User: The target is a response regulator from Sphingobacteriaceae.

Target sequence: MKHRFIVIDDSELDCFIAEKMIKHTIENEQVIAFTEAARALEYITQQGAVTDQPKAILLLDVLMPVVSGFDFVEAFEQLPPDVQRSYLLVALTSTMNKNDLSRISGYKSVKHLLDKPITAEALLALLGEIDATAGEPLAGSL

Starting minibinder: MSDEERVERVKRKVFIFLDDFGGEISEEMLEEIEQMLDKVEREFGGSEAIREIRERIEEYRRRR

Here is the predicted structure of the unmutated complex.
């Protein structure tokens, strides 16, 4: 299965590493990197709902200046539900304090965590986890 | 976080990338890394960490 990736990280080096590791390790249709959270949000909004393709994997760095990963997730969760369902949100972690880790993990749209720097092993493990859950109905529909 | 600590993190990331990529790293990719190092050097000044990164890249070139 070919995957679509969006990387959101203010570090040019981290965006470079993610893009190259993804393109080398995983069959993909698209890898797009944004160094500014606001530009990524504009892109996602302009795309609208994408319901005829598998979810795009959104790799989001939490500790970004101006518009943080927390700010991004809060704005993302205000988008129309069908837009939100077009993406699978993965928080990129590094050396961060326990409060920030607990906070980002508390958002309903944050489904996975991935350590930086991104490695081939970690990417393959993430995809294995994502693919294992891809057929499951949305839990908690009552 | 100090400037020295920031540059040391850059070194760690580049070393991991060079070791873990799993395939041949192209000259274009090495040049892109070097361009980013130039920016780091302009912002934080020269350091032993930057010299170590440049030496590691040259070592990679020699082994290809």
């Amino acid at each position: 299965m070919k995957h679509r990736f969006i990387v959101i990280d203010d570090s040019e080096l981290d965006c470079f590493i993610a893009e190259k590791m993804i393109k080398h390790t995983i069959e993909n249709e698209q890898v797009i990197a944004f160094t500014e959270a606001a530009r990524a949000l504009e892109y996602i909004t302009q795309q609208g709902a994408v319901t005829d393709q598998p979810k795009a994997i959104l790799l989001l760095d939490v500790l970004m200046p101006v518009v943080s990963g927390f700010d991004f997730v809060e704005a993302f969760e205000q988008l129309p539900p069908d837009v939100q369902r077009s993406y699978l949100l993965v928080a990129l972690t590094s050396t961060m304090n326990k409060n920030d880790l607990s906070r980002i993990s508390g958002y309903k749209s944050v489904k996975h965590l991935l350590d930086k720097p991104i490695t081939a092993e970690a990417l393959l493990a993430l995809l294995g986890e994502i693919d294992a859950t891809a057929g499951e109905p949305l839990a908690g529909s009552l | 976080m100090s400037d020295e600590e920031r540059v040391e993190r850059v070194k760690r990331k580049v070393f991991i990338f060079l070791d873990d990529f799993g395939g041949e790293i192209s000259e274009e990719m090495l040049e892109e890394i070097e361009q980013m190092l130039d920016k780091v050097e302009r912002e934080f000044g020269g350091s032993e960490a930057i010299r170590e990164i440049r030496e590691r890249i040259e070592e990679y070139r020699r082994r290809r």

Expert: All structures and binding effects here are a model's predictions, plausible but unmeasured.

User: With the starting binder as the template, what about serine in place of Phe21 and tyrosine in place of Lys39? Phe21 touches the target's Lys20, Met21 and His24, and Lys39 forms a salt bridge with its Glu12.

Expert: The mutant is predicted to bind far worse, with no reliable placement. Losing a hydrophobic contact, a charge pair or both could explain it.

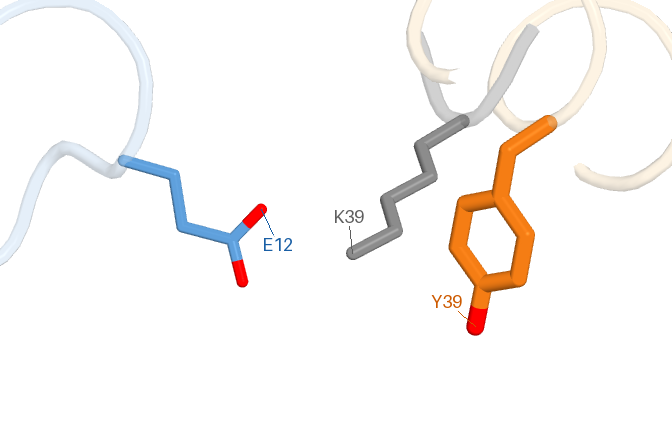
Tyrosine in place of Lys39 near target Glu12, overlaid on the template's pose, with old side chains gray, new ones orange and target residues blue. The close-ups each come from a single predicted structure, whose polar contacts are dashed; the text goes by what most predictions agree on, which may be fewer bonds.

User: And threonine in place of Asp20, which grazes the target's Met21 and Thr119, with glutamate in place of Phe21?

Expert: Computed binding drops sharply, and the pose is uncertain. Glutamate's charge may be unwelcome beside the target's Met21.

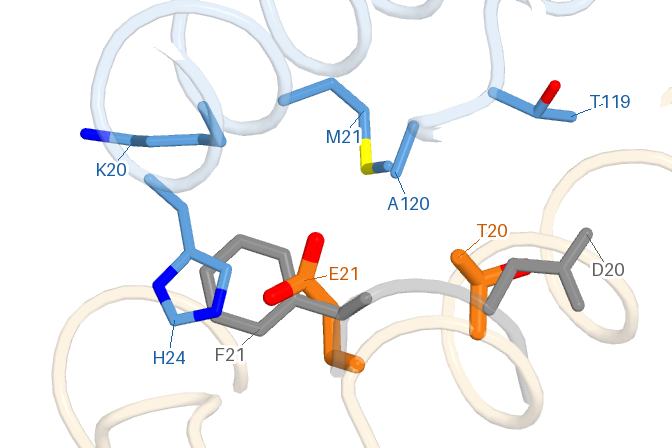
Thr20 and Glu21 overlaid on the template's pose, near target Lys20, Met21 and His24.

User: Lys13 touches the target's Leu13 and pairs with its Asp14. What about tyrosine there, with lysine in place of Phe21?

Expert: It is a far poorer predicted binder. The pose shifts: Tyr13 meets the target's Asp14, Ile17, Lys116 and Pro117, while the binder's Arg9 takes over the salt bridge. The binder's Lys21 finds no steady partner, and its Phe17 loses the target's Phe16 and Ile17, probably weakening the hydrophobic center.

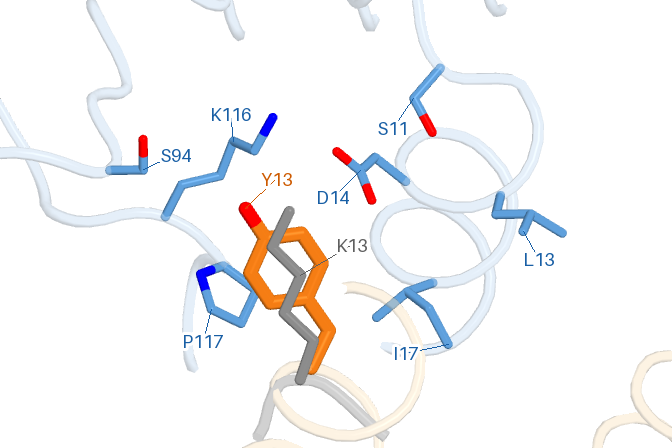
Tyrosine in place of Lys13, near target Asp14, Ile17, Lys116 and Pro117.

User: Try methionine in place of Glu32 and isoleucine in place of Met36. Both originals touch the target's Phe16; Glu32 also pairs with its Lys20, and Met36 reaches its Glu12 and Leu13.

Expert: Computed binding goes down. Both keep contact with Phe16, but the Lys20 salt bridge disappears and the shorter Ile36 misses Glu12. Either loss may matter.

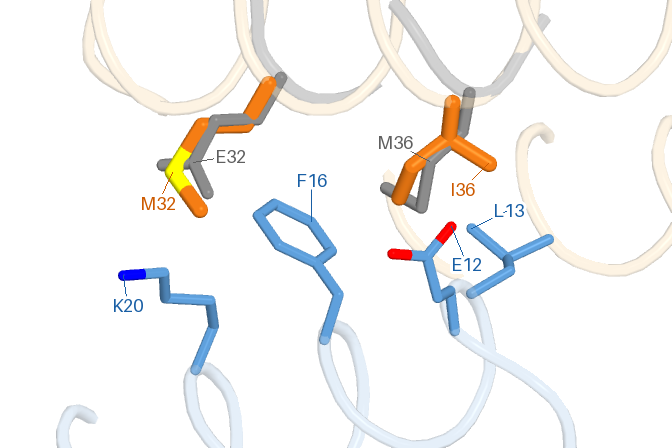
Met32 and Ile36 near target Glu12, Leu13, Phe16 and Lys20.

User: Phe17 sits against the target's Phe16, Ile17, Lys20 and Met21. What about methionine there, plus tyrosine in place of Phe21?

Expert: This mutant is predicted to bind much worse and has no dependable pose. Methionine may fill that patch less well than a flat ring, though tyrosine's hydroxyl could also contribute.

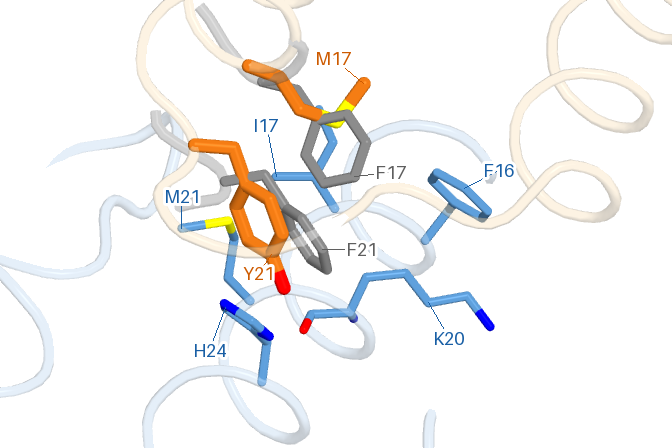
Met17 and Tyr21 overlaid on the template's pose, near target Phe16, Ile17, Met21 and His24.

User: What of arginine in place of Lys13 and asparagine in place of Glu32, the partners of target Asp14 and Lys20?

Expert: Computed binding falls steeply, leaving the placement unclear. Arginine keeps the charge but adds bulk, while asparagine is shorter and neutral; either might disturb the fit.

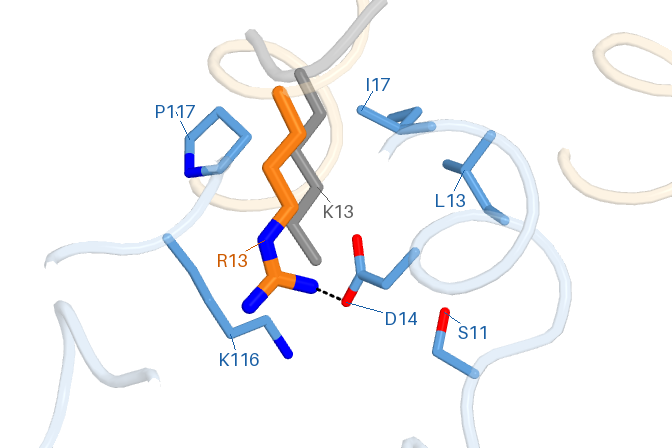
Arginine in place of Lys13, near target Leu13, Asp14 and Lys116.

User: And lysine in place of Ile16, which rests on the target's Pro117, with tyrosine in place of Phe21?

Expert: That is a much poorer predicted binder, without a trustworthy pose. A charge may suit proline's nonpolar ring badly, but tyrosine's share is again unknown.

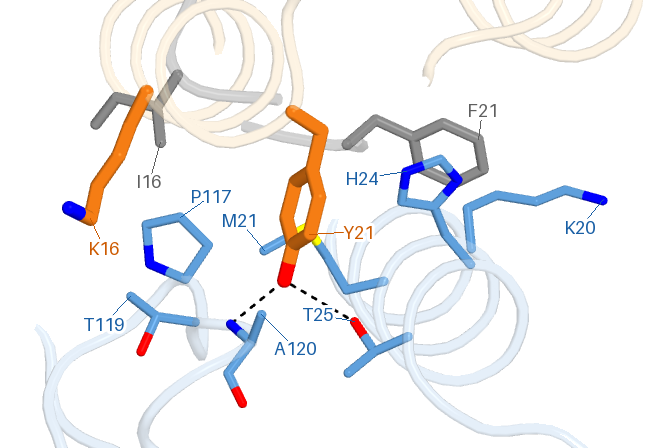
Lys16 and Tyr21 near target Met21, His24 and Pro117.

User: Val14 touches the target's Leu13. What about phenylalanine there, and glycine in place of Phe21?

Expert: Predicted binding is far worse, with no settled pose. The new ring may crowd Leu13, while glycine removes a side chain and could loosen the helix.

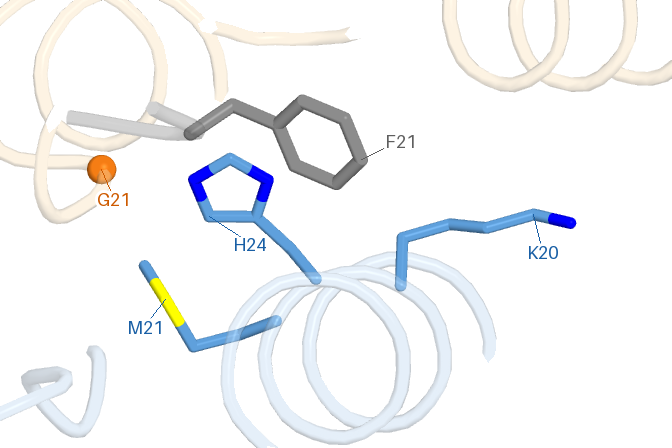
Glycine in place of Phe21, near target Lys20, Met21 and His24.

User: Suppose we put tryptophan in place of Phe17 and valine in place of Ile33, both neighbors of the target's Phe16?

Expert: Computed binding goes down a long way, and the model cannot place the binder reliably. Both stay hydrophobic, so shape may matter: tryptophan could be too large.

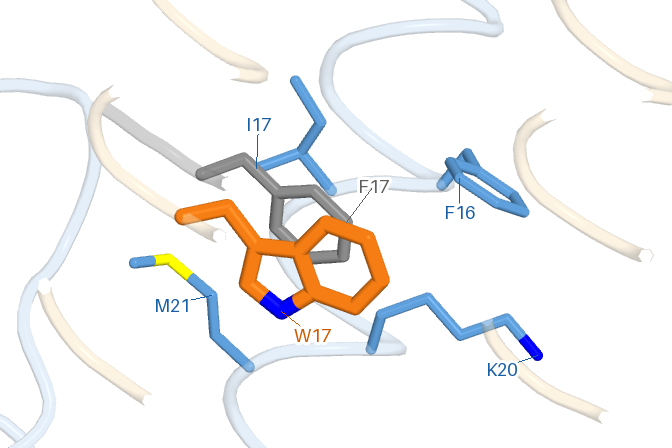
Tryptophan in place of Phe17, near target Phe16, Ile17, Lys20 and Met21.

User: Met29 touches the target's Phe16 and Lys20. How about leucine there, with alanine in place of Met36, across Phe16?

Expert: The mutant is predicted to bind far worse, its pose unresolved. Shortening both side chains probably leaves Phe16 poorly covered.

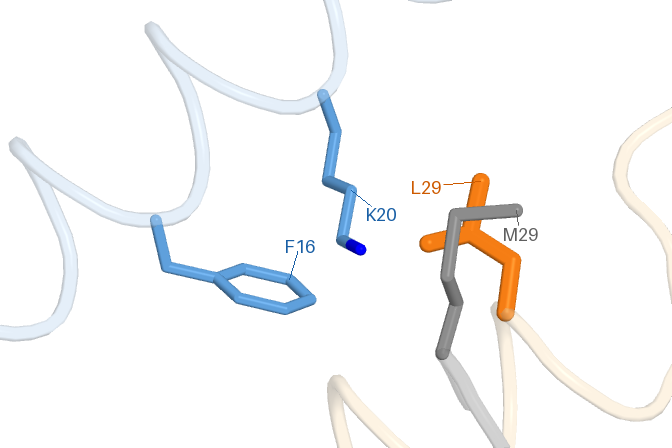
Leucine in place of Met29, near target Phe16 and Lys20.

User: What about glutamate in place of Gly22, a loop residue brushing the target's His24, and aspartate in place of Glu32, by its Phe16 and Lys20?

Expert: It is a far poorer predicted binder, with an uncertain placement. The loop may need glycine's flexibility, or aspartate may be too short to cover Phe16.

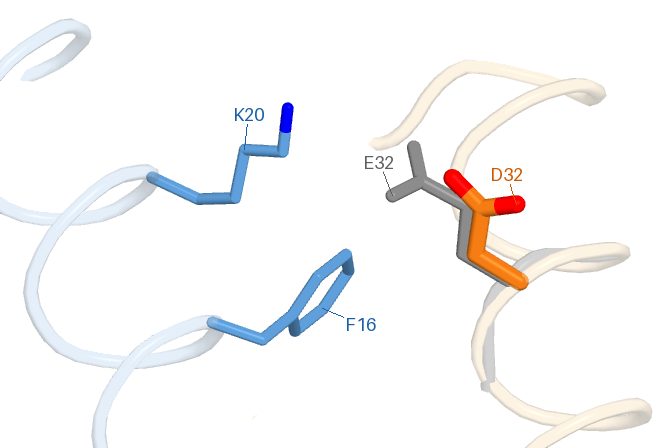
Aspartate in place of Glu32, overlaid on the template's pose, near target Phe16 and Lys20.

User: Now arginine in place of Lys13 and glutamine in place of Lys39, the partners of target Asp14 and Glu12?

Expert: Computed binding goes down. Arg13 keeps the Asp14 bridge but lies near the target's positive Lys116. Gln39 has no steady contact, and the binder's Glu32 loses its bridge to Lys20. Weaker charge pairing is a likely cause.

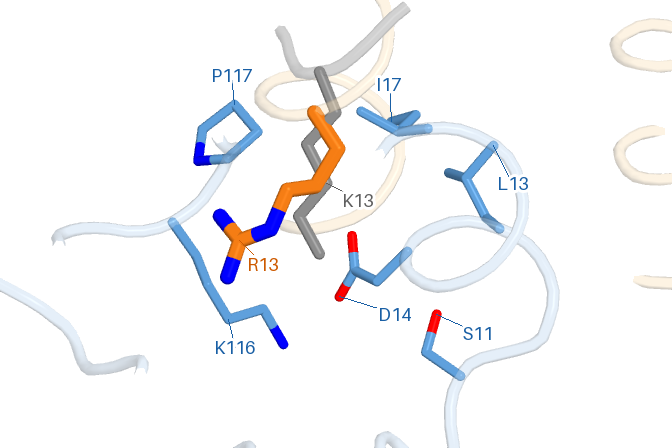
Arginine in place of Lys13, near target Asp14, Lys116 and Pro117.

User: And glutamate in place of Arg9, which has no steady target contact, with methionine in place of Phe21, beside target Lys20, Met21 and His24?

Expert: This mutant is predicted to bind better and becomes the template. The new methionine touches the target's Met21 and His24, while Glu9 stays free. The binder's Val10 gains target Leu13, its Lys13 gains Pro117, and its Arg12 hydrogen-bonds to Lys116's backbone. A flexible hydrophobic side chain may let the helix settle, though the charge reversal could also help.

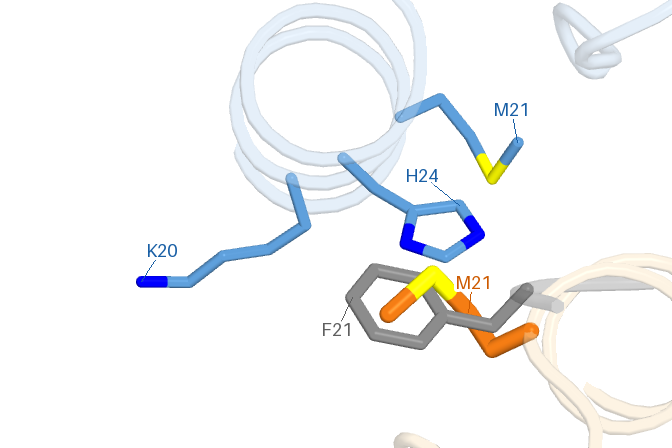
Methionine in place of Phe21, near target Lys20, Met21 and His24.

User: On this template, what about phenylalanine in place of Met29 and aspartate in place of Glu32? Both originals touch the target's Phe16, and Met29 also its Lys20.

Expert: Computed binding drops heavily, and no pose is dependable. A rigid ring and a shortened acid may fit poorly around Phe16.

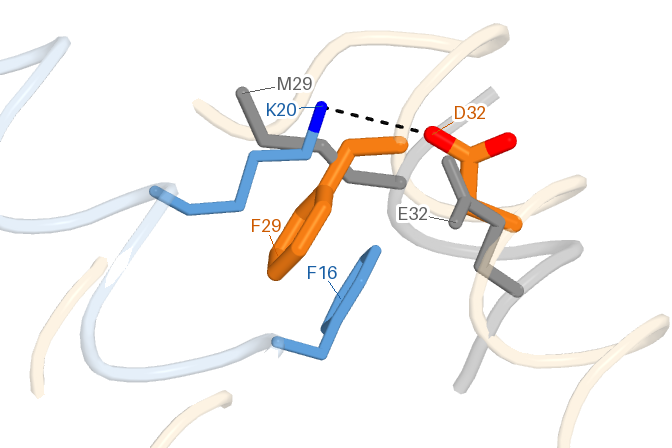
Phe29 and Asp32 near target Phe16 and Lys20.

User: What about glutamate in place of Met29, with valine in place of Ile33, also against target Phe16?

Expert: It is a poorer predicted binder. Both keep their contacts, and Glu29 adds a salt bridge to the target's Lys20, which perhaps cannot repay the lost hydrophobic surface.

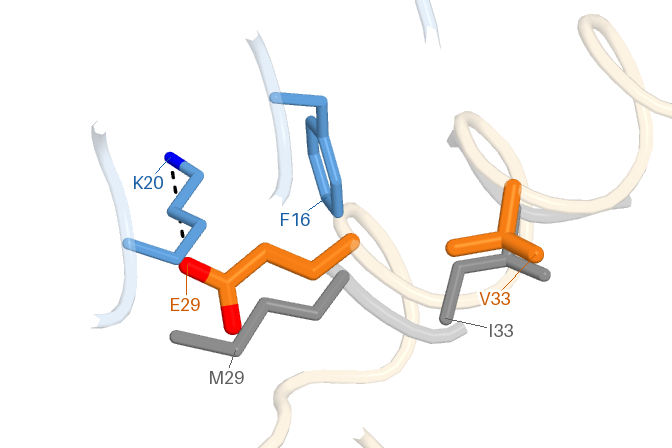
Glu29 and Val33 near target Phe16 and Lys20.

User: Try methionine in place of Ile16, on the target's Pro117, and histidine in place of Phe17, on the patch around its Ile17.

Expert: Predicted binding is much worse, with no clear placement. Histidine's smaller, polar ring probably suits that greasy patch poorly, although methionine may contribute.

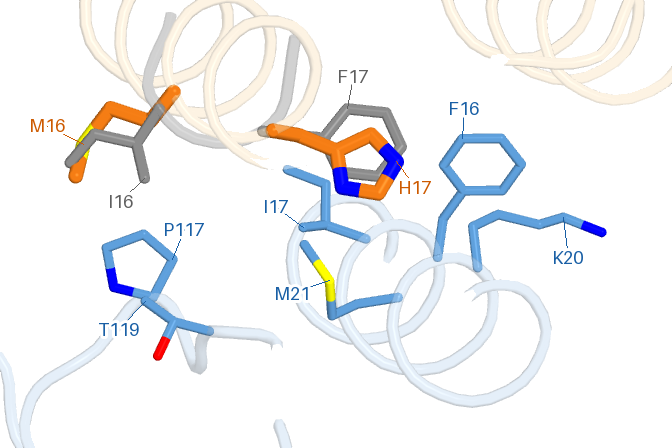
Met16 and His17 near target Phe16, Ile17, Met21 and Pro117.

User: And phenylalanine in place of Ile16, by target Pro117, with isoleucine in place of Met29, by target Phe16 and Lys20?

Expert: Computed binding goes far down. The new ring reaches the target's Pro117 and Thr119, but Ile29 misses its Phe16. The binder's Arg12 and Lys13 lose their contacts with Lys116 and Pro117, so the ring may be nudging the helix away.

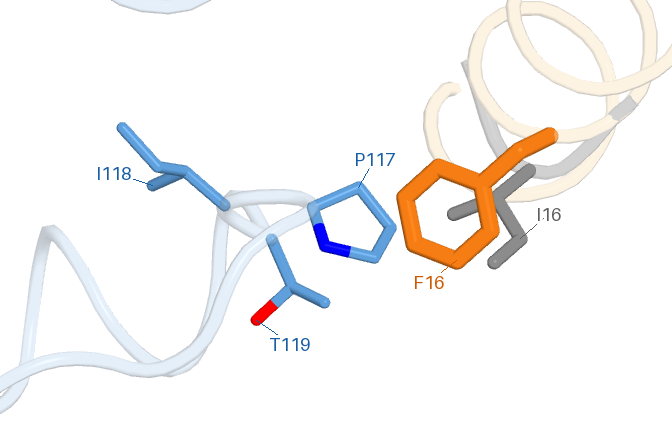
Phenylalanine in place of Ile16, near target Pro117, Ile118 and Thr119.

User: Asp20 now touches the target's Met21 and Thr119 and hydrogen-bonds to its Ala120 backbone. What about glutamine there, plus leucine in place of Tyr60, which has no steady target contact?

Expert: The mutant is predicted to bind better and becomes the template. Gln20 keeps the same contacts, Leu60 makes none, and the binder's Arg12 loses its hydrogen bond. The contacts don't explain the gain.

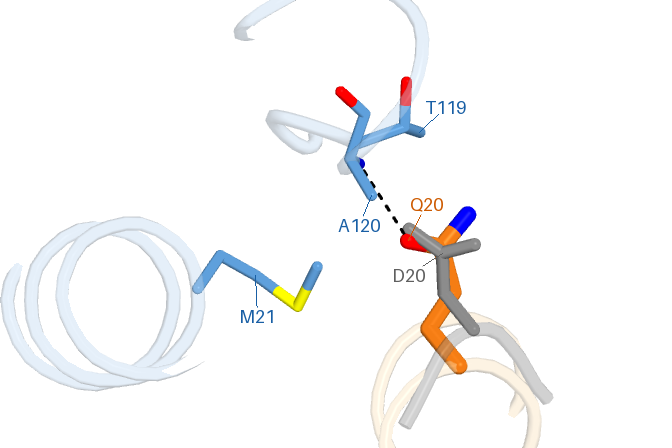
Glutamine in place of Asp20, near target Met21, Thr119 and Ala120.

User: Which design is best overall, and what does this target want?

Expert: That latest template, carrying Glu9, Gln20, Met21 and Leu60, is the best predicted binder: MSDEERVEEVKRKVFIFLDQMGGEISEEMLEEIEQMLDKVEREFGGSEAIREIRERIEELRRRR

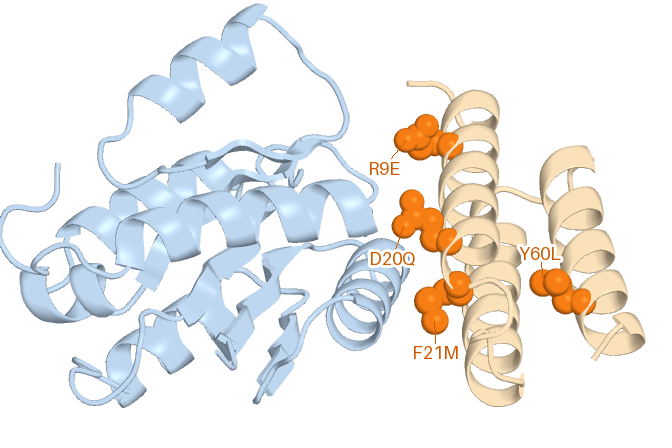
The final complex, target pale blue and binder pale orange, with side chains that differ from the start as orange spheres.

The swaps came in pairs, so individual preferences are inferences. The predictions favor a close hydrophobic fit: binder Phe17 on the target's Phe16, Ile17, Lys20 and Met21, with binder Met29, Glu32, Ile33 and Met36 surrounding Phe16. The binder's Val10 and Val14 cover target Leu13, and its Ile16 rests on Pro117.

At the edges, they favor the binder's Lys13 and Lys39 opposite target Asp14 and Glu12, glutamine at binder position 20 hydrogen-bonding to target Ala120's backbone, and methionine at 21 beside target His24. They weigh against small, polar or charged residues at 21, replacing Ile16 or Phe17, shortening the side chains around target Phe16, and trading hydrophobic contact for an extra salt bridge.